Interviewer: The target is a type II toxin-antitoxin system RelE/ParE family toxin from Haloarcula: MADVLLAESATDELASFQPDIEQRIRDKLKQAGENPDHYLERLQGRETFKLKIGREYRAEIDWDKNEPVLRVLRIGHRDGFYDS

The starting nanobody, numbered sequentially along its chain, is: EVQVVESGGGLVQPGGSLRLSCAASGFTFSFSDLWVGWYRQAPGNQHERVAIILTSGRTFYPDSVKGRFTISRDNAKNTGYLQMNSLKSEDTAVYYCATIYNHGAITPDIYWGQGTQVTVSS

Structure prediction before any mutation:
């Protein structure tokens, strides 16, 4: 079980979504904090993890398994998410 | 104690304008550290966020009000504003100001006002 902390850029991105989508994203992030090993997939070639949020949204997460913290680095729509 | 108070609501004809104000006080942190959002609710509907302004000054609007509503803020006066132009009957609702302390927690701290009625009618 890990606390979920959002970087400023991730919270700014959340503010750009409609409230129902924002709430769904926040709920999924909270769920991932309850069981990170189940939900997080390590990104190949990066030290970070991916969380799938429905079909359309993704979050990039910095998670050190020795720390009980998920640090959400960015949130965005699936299309183009991995191009940066 | 935290207080958020809206003003400026009222009755207006279609095509008219109103400016809502949101006065905030009682925070232990600076008003400039808060996001300001305006929400509305008509009877039988869910809440809709009609505008938000971030600490950076960035703003977001849903398509239903984009181009007609403008959110702004005056940090020296601890006040947010919503300028509503080209009002339509569909804009009739109770409008709520929310101040949002977004410190990176998954659930941000939100402080709501009591609401102000906006009625658009001939």
């Amino acid at each position: 079980m890990a606390d979920v902390l959002l970087a400023e850029s991730a919270t700014d991105e959340l503010a750009s979504f409609q409230p129902d989508i924002e709430q769904r994203i926040r709920d999924k992030l909270k769920q991932a904090g309850e069981n990170p090993d189940h939900y997080l997939e390590r990104l190949q070639g990066r030290e970070t993890f991916k969380l799938k949020i429905g079909r359309e949204y993704r979050a990039e997460i910095d998670w050190d398994k020795n720390e009980p913290v998920l640090r959400v680095l960015r949130i965005g729509h699936r299309d183009g998410f991995y191009d940066s | 104690e935290v207080q958020v108070v809206e003003s400026g609501g009222g009755l207006v004809q279609p095509g008219g304008s109103l400016r809502l104000s949101c006065a905030a006080s009682g925070f232990t942190f600076s008003f400039s550290d808060l996001w300001v959002g305006w929400y509305r609710q008509a009877p039988g509907n869910q809440h809709e966020r009609v505008a938000i302004i971030l600490t950076s000054g960035r703003t977001f609007y849903p398509d239903s009000v984009k181009g007609r509503f403008t959110i702004s803020r005056d940090n020296a006066k601890n006040t947010g504003y919503l300028q509503m132009n080209s009002l339509k009957s569909e804009d009739t609702a109770v409008y709520y100001c929310a101040t949002i302390y977004n410190h990176g927690a998954i659930t941000p701290d939100i402080y709501w006002g009591q609401g102000t009625q906006v009625t658009v009618s001939s």

Designer: All structures here, and all verdicts on binding, are computed rather than measured.

Interviewer: What happens with T55R, in the binder's CDR2?

Designer: The modelled interface holds about level, so the parent sequence stays. Thr55 only grazes the target's Glu8, while the longer, positive arginine lies against it and forms a salt bridge. The binder's Asn102 loses its contact with target Thr11, which may offset the gain.

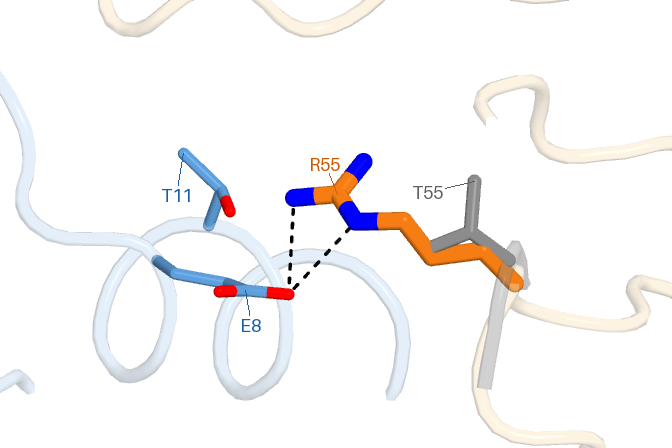
T55R beside target Glu8 and Thr11, with the old side chain gray, the new one orange and target residues blue. Here and below, any dashes link polar atoms that lie close in one sampled model; the text counts only contacts that most of the models share.

Interviewer: And A105P, in CDR3?

Designer: The modelled interface deteriorates, and the edit is dropped. Ala105 only brushes the target's Val4, Leu6 and Arg26, yet with proline the binder cannot be placed reliably. Proline's ring restricts the backbone and may disturb the loop's shape.

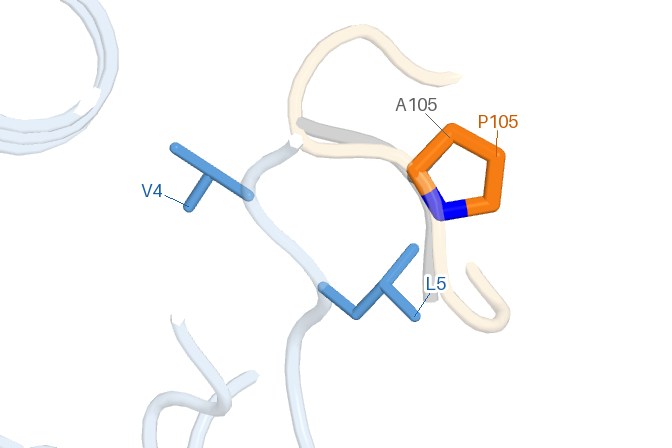
A105P with target Val4 and Leu5.

Interviewer: What does L54I do in CDR2?

Designer: It improves the modelled interface and enters the parent sequence. Leu54 rests against Asp12 and Ala15 on a target helix, whereas isoleucine, branching closer to the backbone, keeps only Asp12. The contacts do not explain the gain.

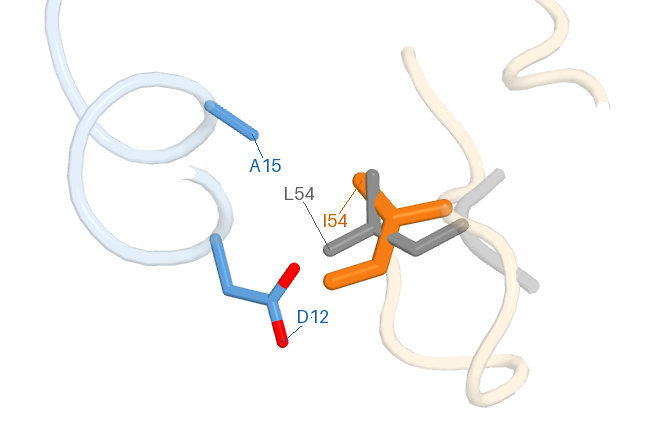
L54I with target Asp12 and Ala15.

Interviewer: How about T55Y, next door?

Designer: Here the modelled interface deteriorates, so threonine stays. Tyrosine turns a glancing contact with target Glu8 into packing and a hydrogen bond, but the binder's Trp35 loses contact with target Asp12. As with arginine, reaching Glu8 seems to carry a cost elsewhere.

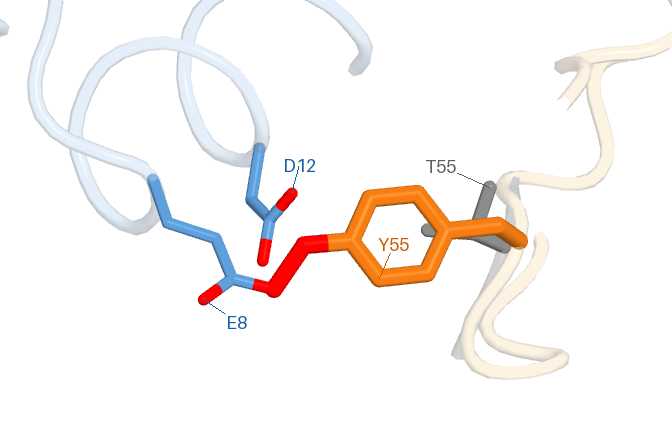
T55Y with target Glu8 and Asp12.

Interviewer: What comes of I106V, in CDR3?

Designer: The modelled interface improves, and valine is carried forward. Like isoleucine, it nestles against the target's Leu6, Arg26 and Leu29, and its backbone hydrogen-bonds to Arg26. It also meets target Lys30. The smaller hydrophobic side chain may sit more comfortably where the target's strand and helix come together.

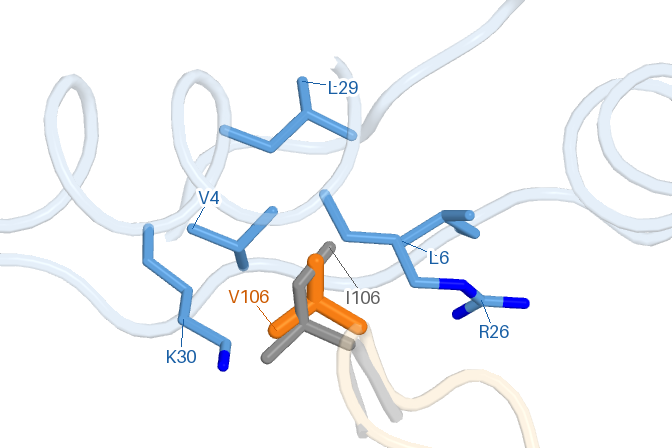
I106V among target Val4, Leu6, Arg26, Leu29 and Lys30.

Interviewer: And N102Q, in the same loop?

Designer: This edit improves the modelled interface and joins the parent sequence. Asn102 leans on target Thr11. Glutamine keeps that contact and adds a hydrogen bond to target Arg26, probably because its extra methylene brings the amide within reach.

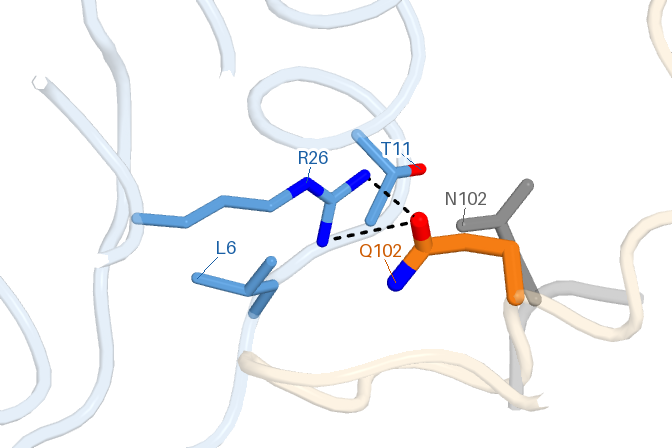
N102Q with target Leu6, Thr11 and Arg26.

Interviewer: How does G104S, also in CDR3, fare?

Designer: The modelled interface deteriorates, and glycine remains. Gly104 makes a main-chain hydrogen bond with the backbone of Leu6, in the target's strand. Serine loses it and only skims target Val4 and Arg26. The binder's Ala105 now pairs with the backbone of target Val4 and touches Val4 and Leu6, but Gln102 loses its packing against target Thr11, and Val106 its hold on target Arg26. The loop appears to shift, perhaps because its original shape needs glycine's small size or flexibility.

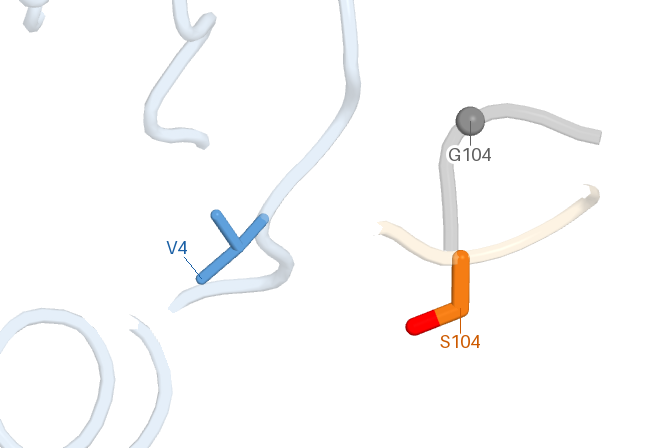
G104S near target Val4, with the old binder laid onto the new pose.

Interviewer: What about I54L, which puts leucine back in CDR2?

Designer: The modelled interface improves, so leucine returns to the parent sequence. It keeps isoleucine's contact with target Asp12 and regains Ala15. Elsewhere, the binder's Ile52 meets target Ala15, its Tyr39 meets target Pro19, and its Arg49 backbone hydrogen-bonds to target Gln18. The opposite edit is favored before the CDR3 changes, so the preference may depend on the rest of the binder, or partly reflect variation between predictions.

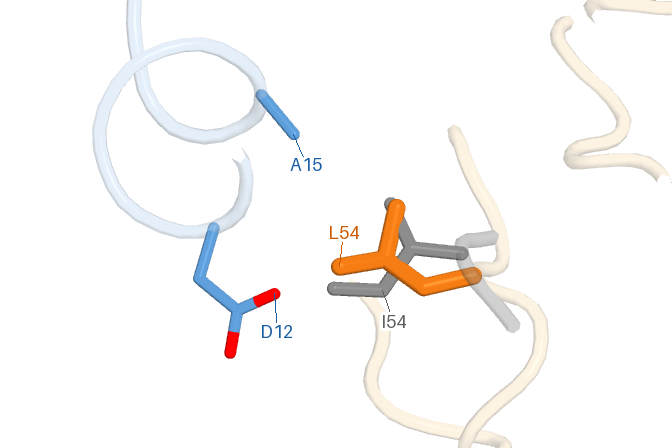
I54L with target Asp12 and Ala15.

Interviewer: What does the trial of Q102Y, in CDR3, show?

Designer: A sharp deterioration of the modelled interface, so glutamine stays. Gln102 touches target Thr11 and hydrogen-bonds to Arg26, while the tyrosine variant has no dependable placement on the target. A rigid aromatic ring may not fit where the slender amide does.

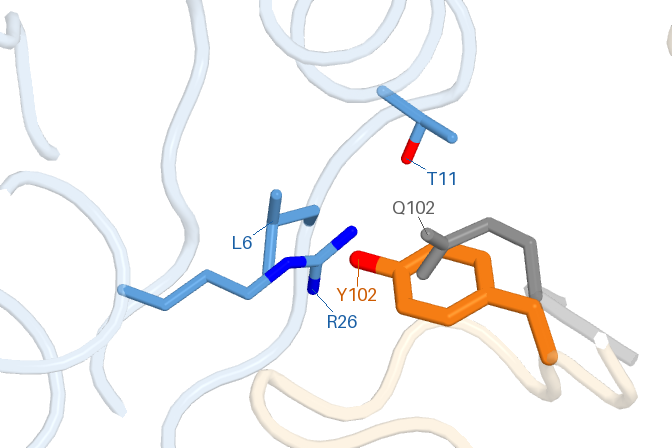
Q102Y with target Leu6, Thr11 and Arg26.

Interviewer: And W35Y, in CDR1?

Designer: The modelled interface deteriorates greatly, and tryptophan is kept. Trp35 covers Thr11 and Ala15 on the target helix, whereas tyrosine offers only a hydrogen bond to Thr11. The binder also loses the Tyr39, Arg49 and Ile52 contacts gained with Leu54. This patch seems to need the broad indole surface more than a polar partner.

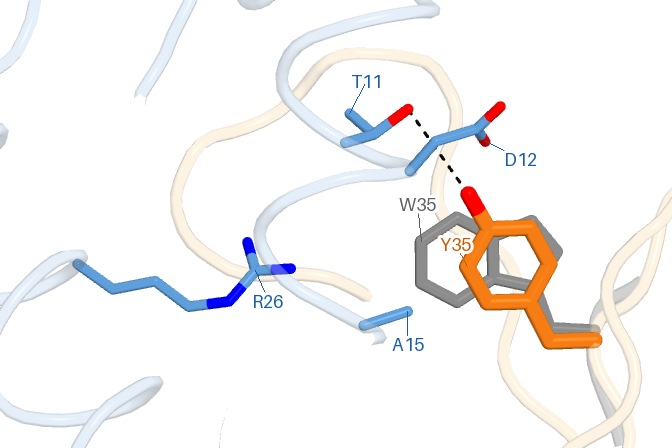
W35Y with target Thr11, Asp12, Ala15 and Arg26.

Interviewer: What happens with A105W, in CDR3?

Designer: That edit makes the modelled interface deteriorate severely and is set aside. In the parent sequence, Ala105 now hydrogen-bonds through its backbone to target Arg26. Tryptophan instead lies along the target's Asp3, Val4 and Leu5. The binder's Val106 pairs with the backbone of target Val4, and its Ile52 leaves target Ala15. The large ring may pull the loop toward the strand and out of its favored seat.

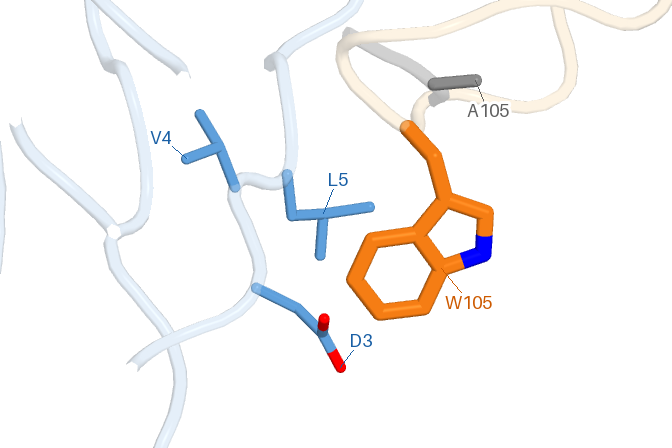
A105W with target Asp3, Val4 and Leu5.

Interviewer: How about P108D, further along CDR3?

Designer: The modelled interface deteriorates steeply, so proline stays. Pro108 sits against target Arg26. Aspartate could in principle pair with that positive charge, but no trustworthy arrangement of the complex emerges. Proline's compact ring and constrained backbone probably matter more than charge here.

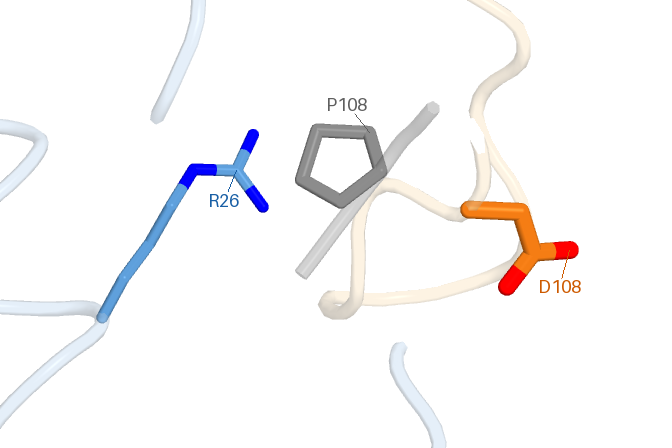
P108D near target Arg26, with the variant laid onto the earlier design's pose.

Interviewer: And Q102P, in that loop too?

Designer: With proline, the modelled interface deteriorates heavily, and the edit is dropped. Glutamine's hydrogen bond to target Arg26 disappears, and its contact with Thr11 dwindles to a graze. The binder's Trp35 picks up target Asp12, while its Ile52 loses target Ala15. The position seems to want an amide with some reach, which proline cannot supply.

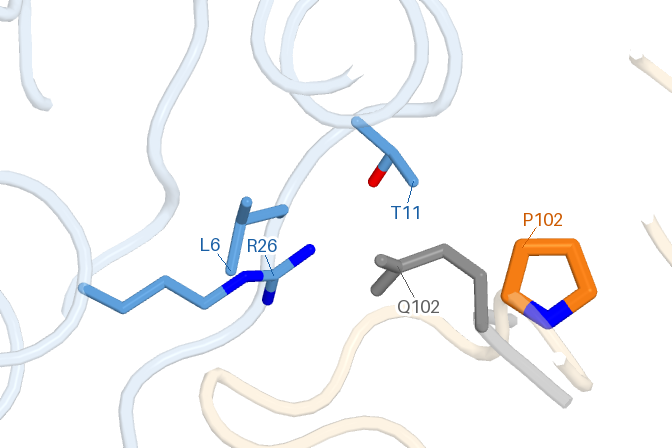
Q102P with target Leu6, Thr11 and Arg26.

Interviewer: What does T107V do in CDR3?

Designer: The modelled interface deteriorates sharply, leaving threonine in place. Thr107 only skirts the target's Arg26 and Lys30, and valine makes no lasting contact. The binder's Tyr39, Arg49 and Ile52 lose their contacts with target Pro19, Gln18 and Ala15, respectively. Valine has nearly the same shape but no hydroxyl, so that group may support the loop's conformation, though the contacts do not establish this.

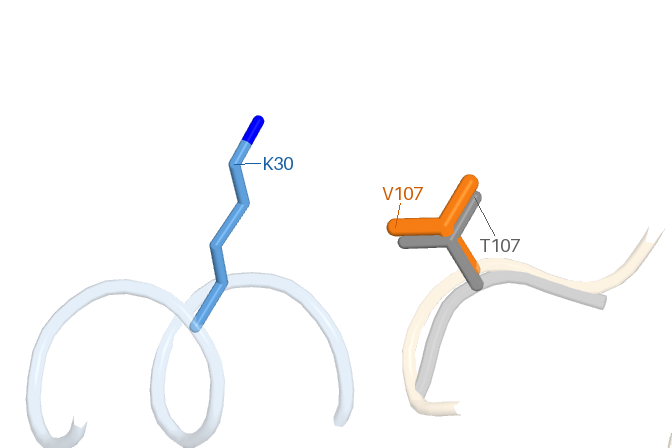
T107V with target Lys30.

Interviewer: And P108W, one residue along?

Designer: It brings a large deterioration in the modelled interface and is not kept. Tryptophan retains proline's contact with target Arg26 and adds Gln23. The binder's Arg58 and Phe60 also gain packing against target Asp12, and its Ala105 against target Val4. However, the binder's Ile52, Leu54 and Gln102 lose target Ala15, Asp12 and Thr11, respectively. The bulk seems to reseat the binder, and the new contacts do not compensate.

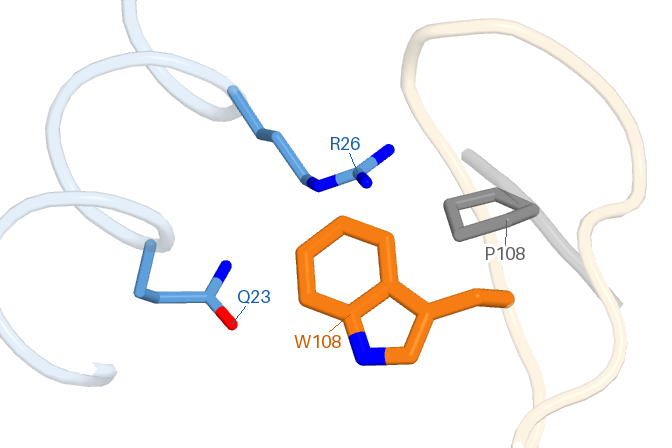
P108W with target Gln23 and Arg26.

Interviewer: How does A105I fare in CDR3?

Designer: The modelled interface is essentially unchanged, and the parent sequence keeps alanine. Both residues hydrogen-bond to target Arg26 through the backbone. That may be why isoleucine is tolerated: it preserves the bond without proline's constraint or tryptophan's bulk.

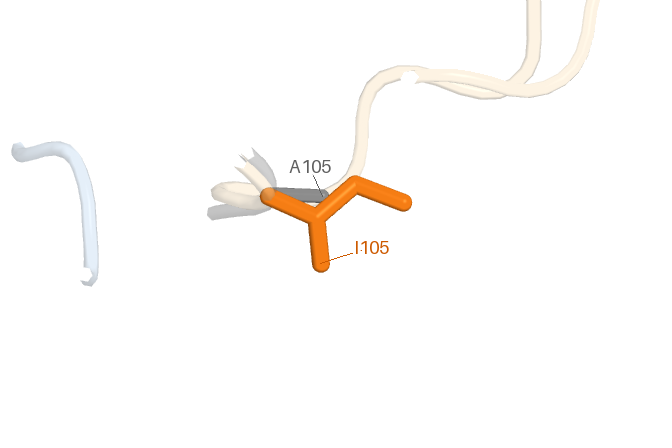
A105I, with no target residue close enough to be drawn.

Interviewer: What about I52L, in CDR2?

Designer: The modelled interface deteriorates greatly, so isoleucine stays. Either side chain touches target Ala15. With leucine, though, the binder's Arg58 loses its salt bridge to target Asp12, its Tyr39 leaves target Pro19, and its Arg49 loses the backbone bond to target Gln18. Moving the branch point may alter how this whole face meets the target.

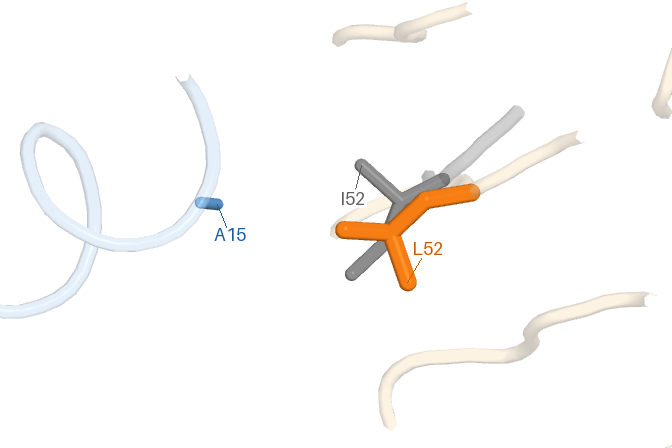
I52L with target Ala15.

Interviewer: Which design comes out best overall?

Designer: The one carrying N102Q and I106V, with leucine at position 54 as at the start. Its modelled interface improves greatly on the starting design's and is predicted with confidence. Its sequence is: EVQVVESGGGLVQPGGSLRLSCAASGFTFSFSDLWVGWYRQAPGNQHERVAIILTSGRTFYPDSVKGRFTISRDNAKNTGYLQMNSLKSEDTAVYYCATIYQHGAVTPDIYWGQGTQVTVSS

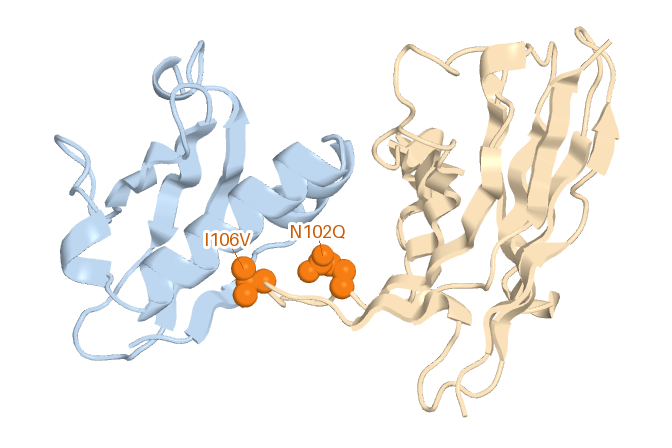
The whole final complex, with the target pale blue, the binder pale orange and the side chains changed by N102Q and I106V as orange spheres.

Interviewer: What does this target want from a binder?

Designer: The predictions favor closely fitted hydrophobic side chains around target Ala15, supplied by the binder's Trp35, Ile52, Leu54 and Phe60. Positive residues flank them: binder Arg58 pairs with target Asp12, and binder Arg49 pairs with target Glu22 while hydrogen-bonding to the backbone of Ala15 and Phe17. The framework's Tyr39 and His47 rest against target Pro19. Of these binder positions, only 35, 52 and 54 are varied, so the roles of the others come from contacts alone.

In CDR3, the predictions favor a loop that spans the target's strand and the helix bearing Arg26. That means glutamine at 102 for its long amide, glycine at 104 for backbone pairing, alanine or isoleucine at 105, a compact hydrophobic valine at 106, threonine at 107 and proline at 108.

They disfavor large aromatics at binder positions 102, 105 and 108, proline at 102 or 105, and aspartate at 108, and they give no reward for reaching target Glu8 from position 55. Even mild-looking edits such as W35Y, I52L and T107V carry a large predicted cost, so an edit is best judged by what it preserves across the whole interface.